Researcher: The target is a STAS/SEC14 domain-containing protein from Sphingomonas, possibly just one domain of it: MYDVSFDHDAQLLAIRWHRIFTPDEVVAYTRDVMRQFLAAHFRPGYRLMIDMSACGPQAQETLAALAQHMGPFPKASRIAIVAISAVLRGQVRRVMTQSYMRLFDDAAAARGWVVE

The starting design is a 92-residue helical minibinder: MTEEEKRELLSRQYRRIVRHSAAMVRDIAEFARGAESEEDREDKKKILAAQIAFIEELGRHSRQLRDRFPPSPEQRALVDERLAEARELLRE

Predicted starting complex, target first:
């Protein structure tokens, strides 16, 4: 469903989504990533990369629900989102309006920016 | 989607969040209690406080939905218990 990695040298939490989650899966996902974050001794102010390159366009309401469930997660200093579909990028942009986040269509560019 | 269908969807979403909130609060509190240093403990307590605030804010914003489609008494009692335990930890 997803892959999680922590790069302590870069202060980077990198997550790849293999598909978009159902509402119940979002809650389970958030709990699991929080436990890993805590176990890895990561702190607020980290760098976050979410690679959605395997994901297609979604219902806007689904993305809004995902964003709501992610709201209490420890605050990142930069967020890079990778989405290949231009439609998906547009959908993500509508729900993620923070100045410290960027959308990319290339994972290498996203990683380069988010760890700066 | 009709307004009633949208309200029902949001109500199911709210109940899912309530069902899982107790488990997440408990997990964060467990990590805080097991922290290896005072700095680590304080970082985890900050994360715990943010989670509590999220649950409280969600309750305020979902009041209409909560009143119409409330979580079960059991789910509410469990969340209240976990929040009380977490708040006590934050006072330490």
């Amino acid at each position: 469903m997803y892959d999680v990695s922590f790069d302590h040298d870069a202060q980077l939490l990198a997550i790849r989504w293999h598909r978009i989650f159902t509402p119940d899966e979002v809650v389970a996902y958030t709990r699991d990533v929080m436990r890993q974050f805590l176990a890895a001794h990561f702190r607020p102010g980290y760098r976050l990369m979410i690679d959605m390159s395997a994901c297609g366009p979604q219902a806007q309401e689904t993305l809004a629900a995902l964003a709501q469930h992610m709201g209490p997660f420890p605050k990142a200093s930069r967020i890079a989102i990778v989405a290949i579909s231009a439609v998906l990028r547009g959908q993500v942009r509508r729900v993620m309006t923070q100045s410290y986040m960027r959308l990319f269509d290339d994972a290498a560019a996203a990683r380069g920016w988010v760890v700066e | 989607m009709t307004e009633e269908e949208k309200r029902e969807l949001l109500s199911r979403q709210y109940r899912r969040i309530v069902r899982h909130s107790a488990a997440m609060v408990r997990d964060i509190a467990e990590f805080a209690r097991g922290a290896e240093s005072e700095e680590d403990r304080e970082d985890k307590k900050k994360i715990l406080a943010a989670q509590i605030a999220f649950i409280e804010e969600l309750g305020r914003h979902s009041r209409q939905l909560r009143d119409r489609f409330p979580p079960s008494p059991e789910q509410r009692a469990l969340v209240d218990e976990r929040l009380a335990e977490a708040r006590e930890l934050l006072r330490e």

Where do they meet?

Modeller: The binder's first helix lies across the target's Pro23, Asp24, Val27, Thr30, Arg31, Met34, Arg35, Leu38, Ala39 and His69. Its second helix reaches the target's Leu38 and the loop residues Arg43 and Pro72. All structures and outcomes here are computed predictions, not assay measurements.

Researcher: What does Gln13Met + Ile28Val + Lys44Glu do to the binder?

Modeller: Predicted binding is sharply reduced, with no reliable pose. Originally, Gln13 rests on the target's His69, Ile28 covers its Met34 and Leu38, and Lys44 hydrogen-bonds to its Leu38 backbone. Valine has less reach and glutamate cannot donate that bond, though no single mutation can be blamed.

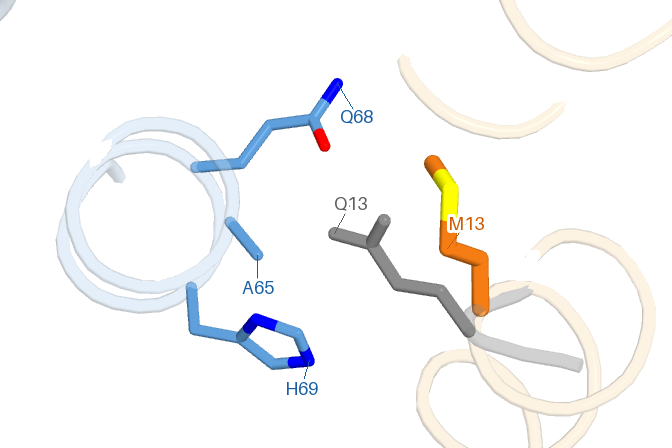
Gln13Met near the target's Ala65, Gln68 and His69, with the old side chain gray, the new one orange and target residues blue. In every panel, a dashed line is a polar contact in that particular model; only those that persist from model to model count as bonds in the text.

Researcher: And Phe31Asp + Phe54Leu?

Modeller: Computed binding goes far down, again without a dependable pose. In the starting design, Phe31 lies against the target's Arg35, Leu38 and Ala39, and Phe54 against its Pro72. Losing these rings probably strips away useful nonpolar surface.

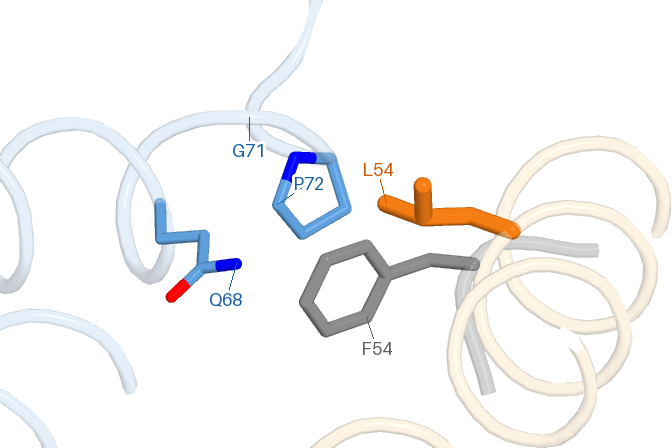
Phe54Leu beside the target's Gln68, Gly71 and Pro72.

Researcher: What about Asp40Tyr + Ile47Arg, in the second helix?

Modeller: The pair is predicted to be very damaging, and the binder's placement becomes uncertain. Asp40 only grazes the target's His41, while Ile47 sits against its Leu38. Forcing a charge into that greasy spot is a plausible cause.

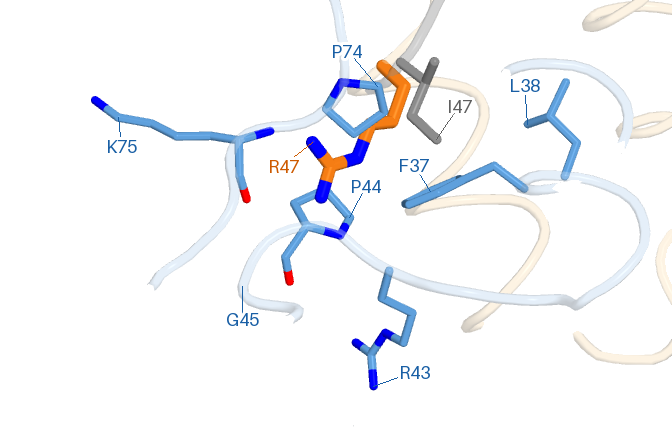
Ile47Arg among the target's Phe37, Leu38, Pro44 and Pro74.

Researcher: How does Lys6Glu + Asp43Tyr + Lys44Tyr + Gln64Gly fare?

Modeller: Predicted binding is essentially unchanged, so the starting design stays. Tyr43 trades a salt bridge with the target's Arg43 for a hydrogen bond to its Phe42 backbone and packing against its Arg43, Pro44 and Pro74. The binder's Asp40 takes over the salt bridge, and Tyr44 keeps lysine's hold on the target's Leu38, so gains and losses may cancel. Positions 6 and 64 make no lasting contact.

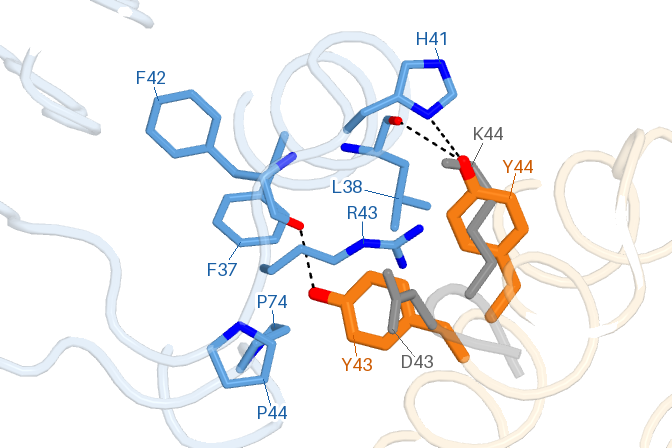
Asp43Tyr + Lys44Tyr by the target's Leu38, Phe42, Arg43, Pro44 and Pro74.

Researcher: What comes of Ile17Leu + His20Gln, in the first helix?

Modeller: Predicted binding is improved, and this becomes the best design so far. Histidine at 20 simply leans on the target's Val27. Glutamine keeps that contact and adds hydrogen bonds to the target's Thr30 and to both the side chain and backbone of His69, probably helped by a flexible amide that can donate and accept. Leu17 touches the target's Gln68 as well as His69, so either mutation may contribute.

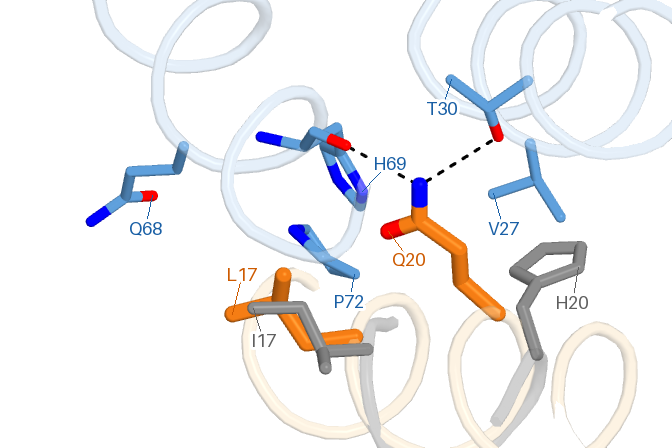
Ile17Leu + His20Gln facing the target's Val27, Thr30, Gln68 and His69.

Researcher: Building on that, Ser21Gly + Asp40Phe + Ile47Met?

Modeller: This is expected to reduce affinity greatly. Met47 reaches further than isoleucine, to the target's Met34, Phe37 and Pro74, but Phe40 loses aspartate's hydrogen bond to its His41, and the binder's Lys44 loses its bonds to His41 and the Leu38 backbone. Gly21 gives up a faint touch on the target's Pro72 and may loosen the helix. Extra packing apparently cannot compensate.

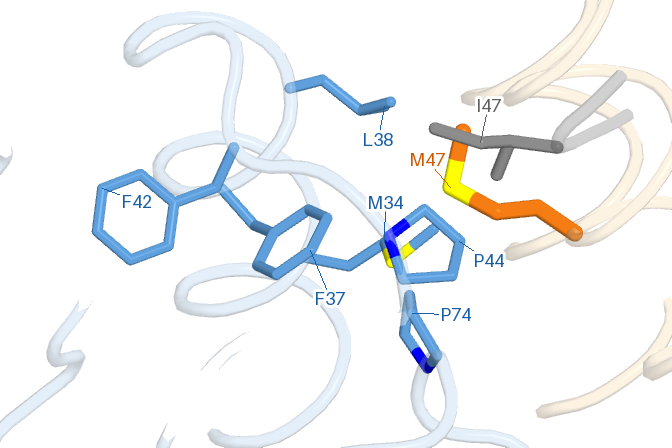
Ile47Met amid the target's Met34, Phe37, Leu38 and Pro74.

Researcher: And Met24Ile + Phe31Trp?

Modeller: The variant is predicted to bind far more weakly, with no trustworthy pose. Met24 nestles among the target's Met34, Pro72 and Phe73, where branched isoleucine may fit poorly. Tryptophan may be too large for Phe31's place by the target's Leu38. Staying hydrophobic seems insufficient when shape changes.

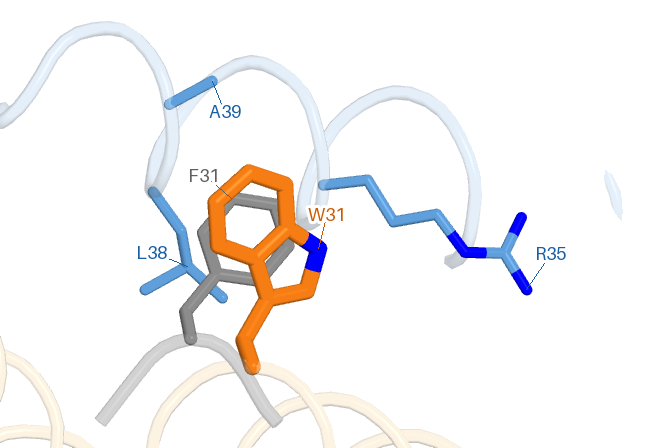
Phe31Trp against the target's Arg35, Leu38 and Ala39.

Researcher: What happens with Gln13Glu + Arg63Tyr + Arg82Ile?

Modeller: Computed binding goes up, making this the best design so far. Glu13 turns a glancing contact into a hydrogen bond with the target's His69. Tyr63, in a loop, now brushes the target's Gln68, while Ile82 in the third helix stays off the interface. Removing arginines may also suit a site rich in arginine, but these effects cannot be separated.

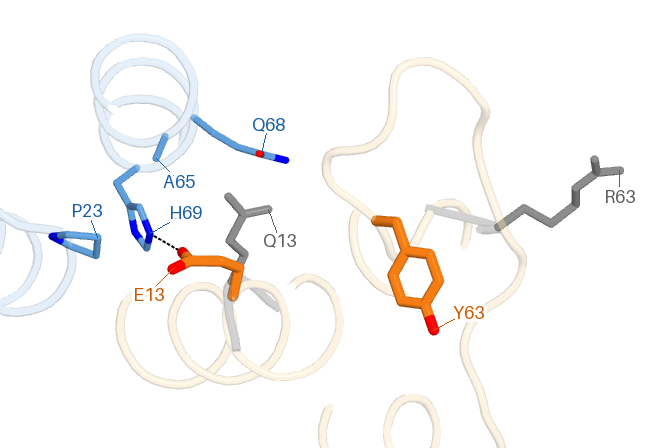
Gln13Glu + Arg63Tyr near the target's Ala65, Gln68 and His69.

Researcher: Then Gln20Asn + Lys44Tyr + Leu58Phe?

Modeller: Predicted binding is reduced. The shorter Asn20 keeps the target's Val27 and Thr30 but here loses its His69 and Pro72. Tyr44 preserves lysine's contacts, and position 58 stays clear of the target. The binder's Ile28 also leaves the target's Met34, and Asp40 releases its His41, so the cost may be spread out.

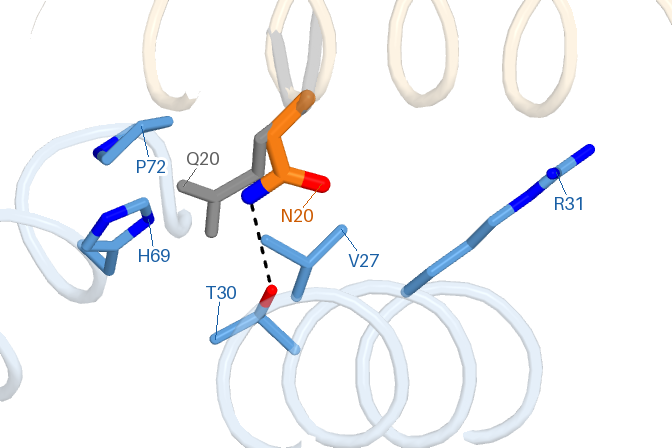
Gln20Asn with the target's Val27, Thr30, His69 and Pro72.

Researcher: What does Arg15Val + Asp43Tyr + Lys44Tyr give?

Modeller: It is expected to reduce affinity. Position 15 makes no stable contact either way. Tyr43 swaps the salt bridge for packing on the target's Arg43 loop, and Tyr44 drops lysine's hydrogen bonds to its Leu38 and His41. The binder shifts, and Glu13, Arg16 and Gln20 each lose a contact with the target's His69, which may explain the decline.

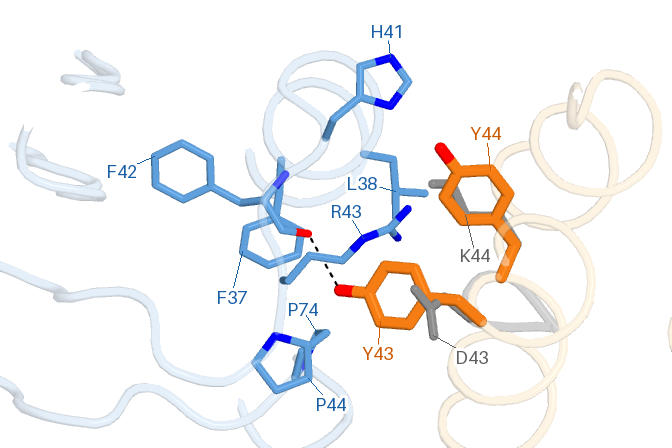
Asp43Tyr + Lys44Tyr alongside the target's Leu38, His41, Phe42 and Arg43.

Researcher: And Asp43Tyr + Gln51Ala?

Modeller: Computed binding goes down steeply. Tyr43 again replaces the salt bridge with loop packing, and Ala51 settles against the target's Pro72, which glutamine only skims. But the pose moves: the binder's Glu13 loses the target's His69, and Arg16 leaves its Pro23 and Val27. Local gains seem to cost contacts at the other end.

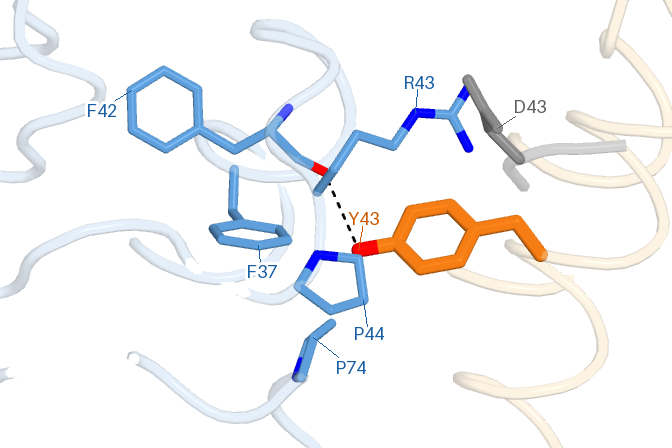
Asp43Tyr at the target's Phe42, Arg43, Pro44 and Pro74.

Researcher: How about Gln20Lys + Glu30Gln + Glu39Asp + Phe54Arg?

Modeller: Together they are predicted to be highly damaging. Lys20 keeps glutamine's hydrogen bonds but not its packing on the target's His69 and Pro72. Gln30 forfeits a salt bridge to the target's Arg35, Arg54 keeps its Pro72 but loses Gly71, and position 39 remains out of contact. The added positive charge probably also suits this site poorly.

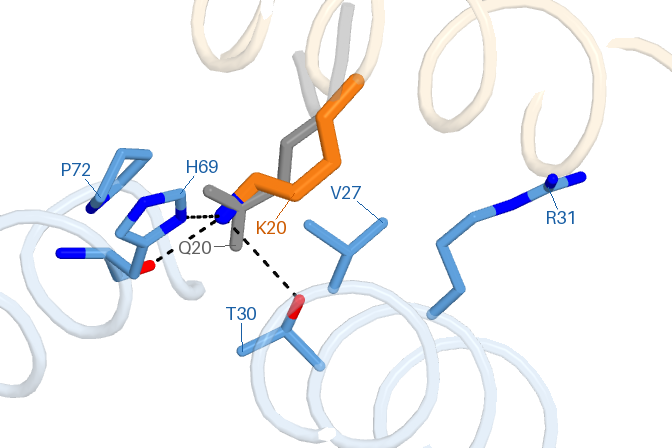
Gln20Lys next to the target's Val27, Thr30, His69 and Pro72.

Researcher: What follows from Leu17His + Asp40Asn + Asp43Tyr?

Modeller: Predicted binding is greatly reduced. His17 adds a hydrogen bond to the target's His69, Asn40 switches from its His41 to Arg43, and Tyr43 packs along that loop. However, neither acid remains to pair with Arg43, and in the shifted pose the binder's Glu13 and Gln20 lose their bonds to the target's His69 and Thr30, respectively.

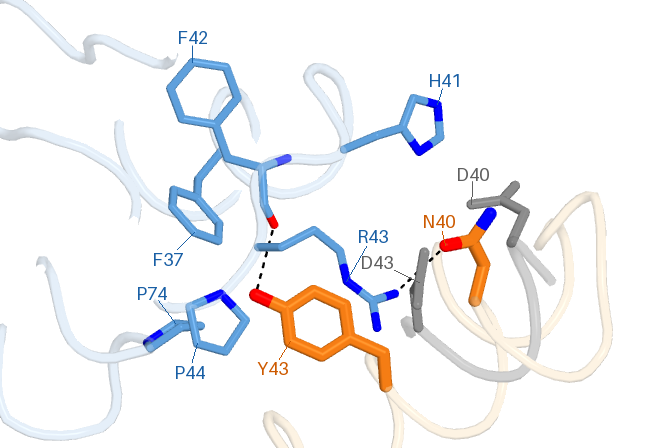
Asp40Asn + Asp43Tyr around the target's His41, Phe42, Arg43 and Pro44.

Researcher: And Asp43Tyr + Lys44Tyr alone?

Modeller: This design is predicted to bind much more weakly. Tyr44 retains lysine's contacts and Tyr43 makes its usual trade, yet the binder's Glu13 loses the target's His69 and Arg16 loses its Pro23 and Val27. The same pair is tolerated in the fourth round's predictions, so the surrounding sequence appears to matter.

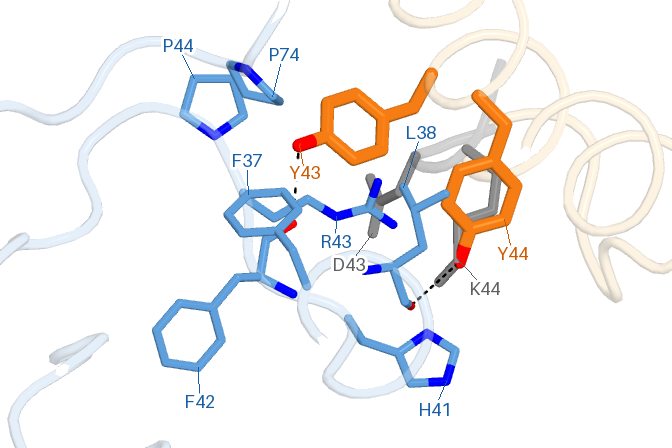
Asp43Tyr + Lys44Tyr near the target's Leu38, His41, Arg43 and Pro44.

Researcher: What about Leu17Lys + Glu39Lys + Gln64Phe?

Modeller: These are predicted to be tolerated, with no clear gain, and are not kept. Lys17 still lies against the target's His69 and adds a hydrogen bond to its Gln68, perhaps offsetting the repulsion between Lys39 and the target's Arg43. Phe64, like glutamine, scarcely meets Gln68.

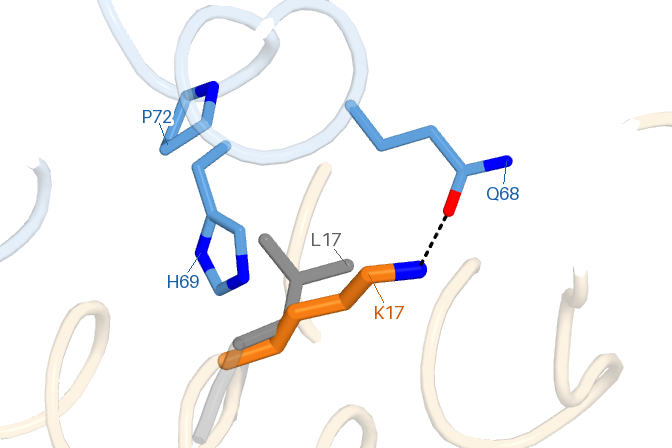
Leu17Lys beside the target's Gln68, His69 and Pro72.

Researcher: And Gln20Asn + Asp43Tyr + Ala50Gly + Gln51Ala?

Modeller: This combination is expected to enhance affinity, and it is kept. Asn20 loses glutamine's contacts with the target's Pro72 and His69 backbone, but here bonds to both the Thr30 and His69 side chains. Tyr43 replaces the salt bridge with hydrogen bonds to the backbone of the target's Phe42 and Arg43, and Ala51 packs against its Pro72.

Only Gly50, which makes no steady contact, is new to these rounds. It might let the second helix settle differently, but it is never tested alone. Glu13 loses its bond to the target's His69 here too, so that loss cannot by itself explain the earlier setbacks.

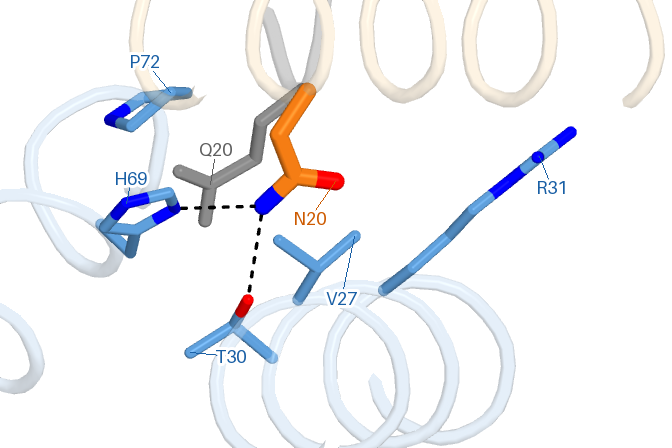
Gln20Asn by the target's Val27, Thr30 and His69.

Researcher: Which design is best overall?

Modeller: That last one, which is predicted to bind far more tightly than the start. It carries Gln13Glu + Ile17Leu + His20Asn + Asp43Tyr + Ala50Gly + Gln51Ala + Arg63Tyr + Arg82Ile.

Its sequence is: MTEEEKRELLSREYRRLVRNSAAMVRDIAEFARGAESEEDREYKKKILAGAIAFIEELGRHSYQLRDRFPPSPEQRALVDEILAEARELLRE

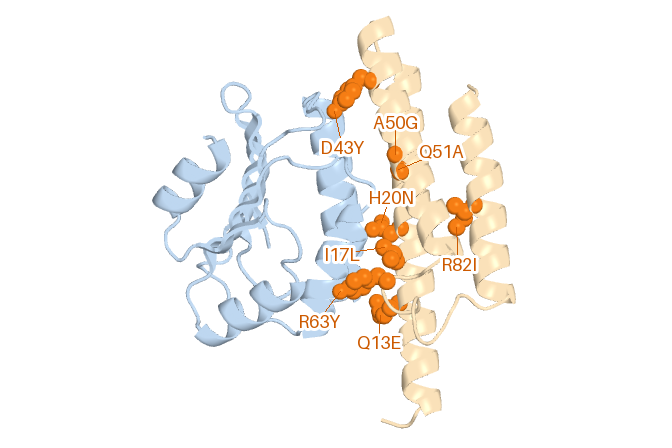
The whole final complex, with the target pale blue, the binder pale orange and side chains that differ from the start as orange spheres.

Researcher: So what does this target want from a binder?

Modeller: The predictions favor a well-fitted nonpolar center, with the binder's Met24, Ile28, Phe31, Ile47 and Phe54 covering the target's Met34, Leu38, Pro72 and Phe73. They favor an amide at binder position 20 to link the target's Thr30 and His69, with leucine or lysine at 17 alongside. Charges are complementary: the binder's Asp27 and Glu30 face the target's Arg31 and Arg35, and Arg16 faces its Asp24. The binder's Asp40 and Lys44 hydrogen-bond around the target's His41 and Leu38 backbone.

Tyrosine at 43 and alanine at 51 are favored only together with Asn20 and Gly50. The predictions argue against reshaping or charging the nonpolar center, removing acids that face the target's arginines without compensation, and gaining local packing at the expense of the first helix's fit. Since every round combines mutations, each single preference remains an inference.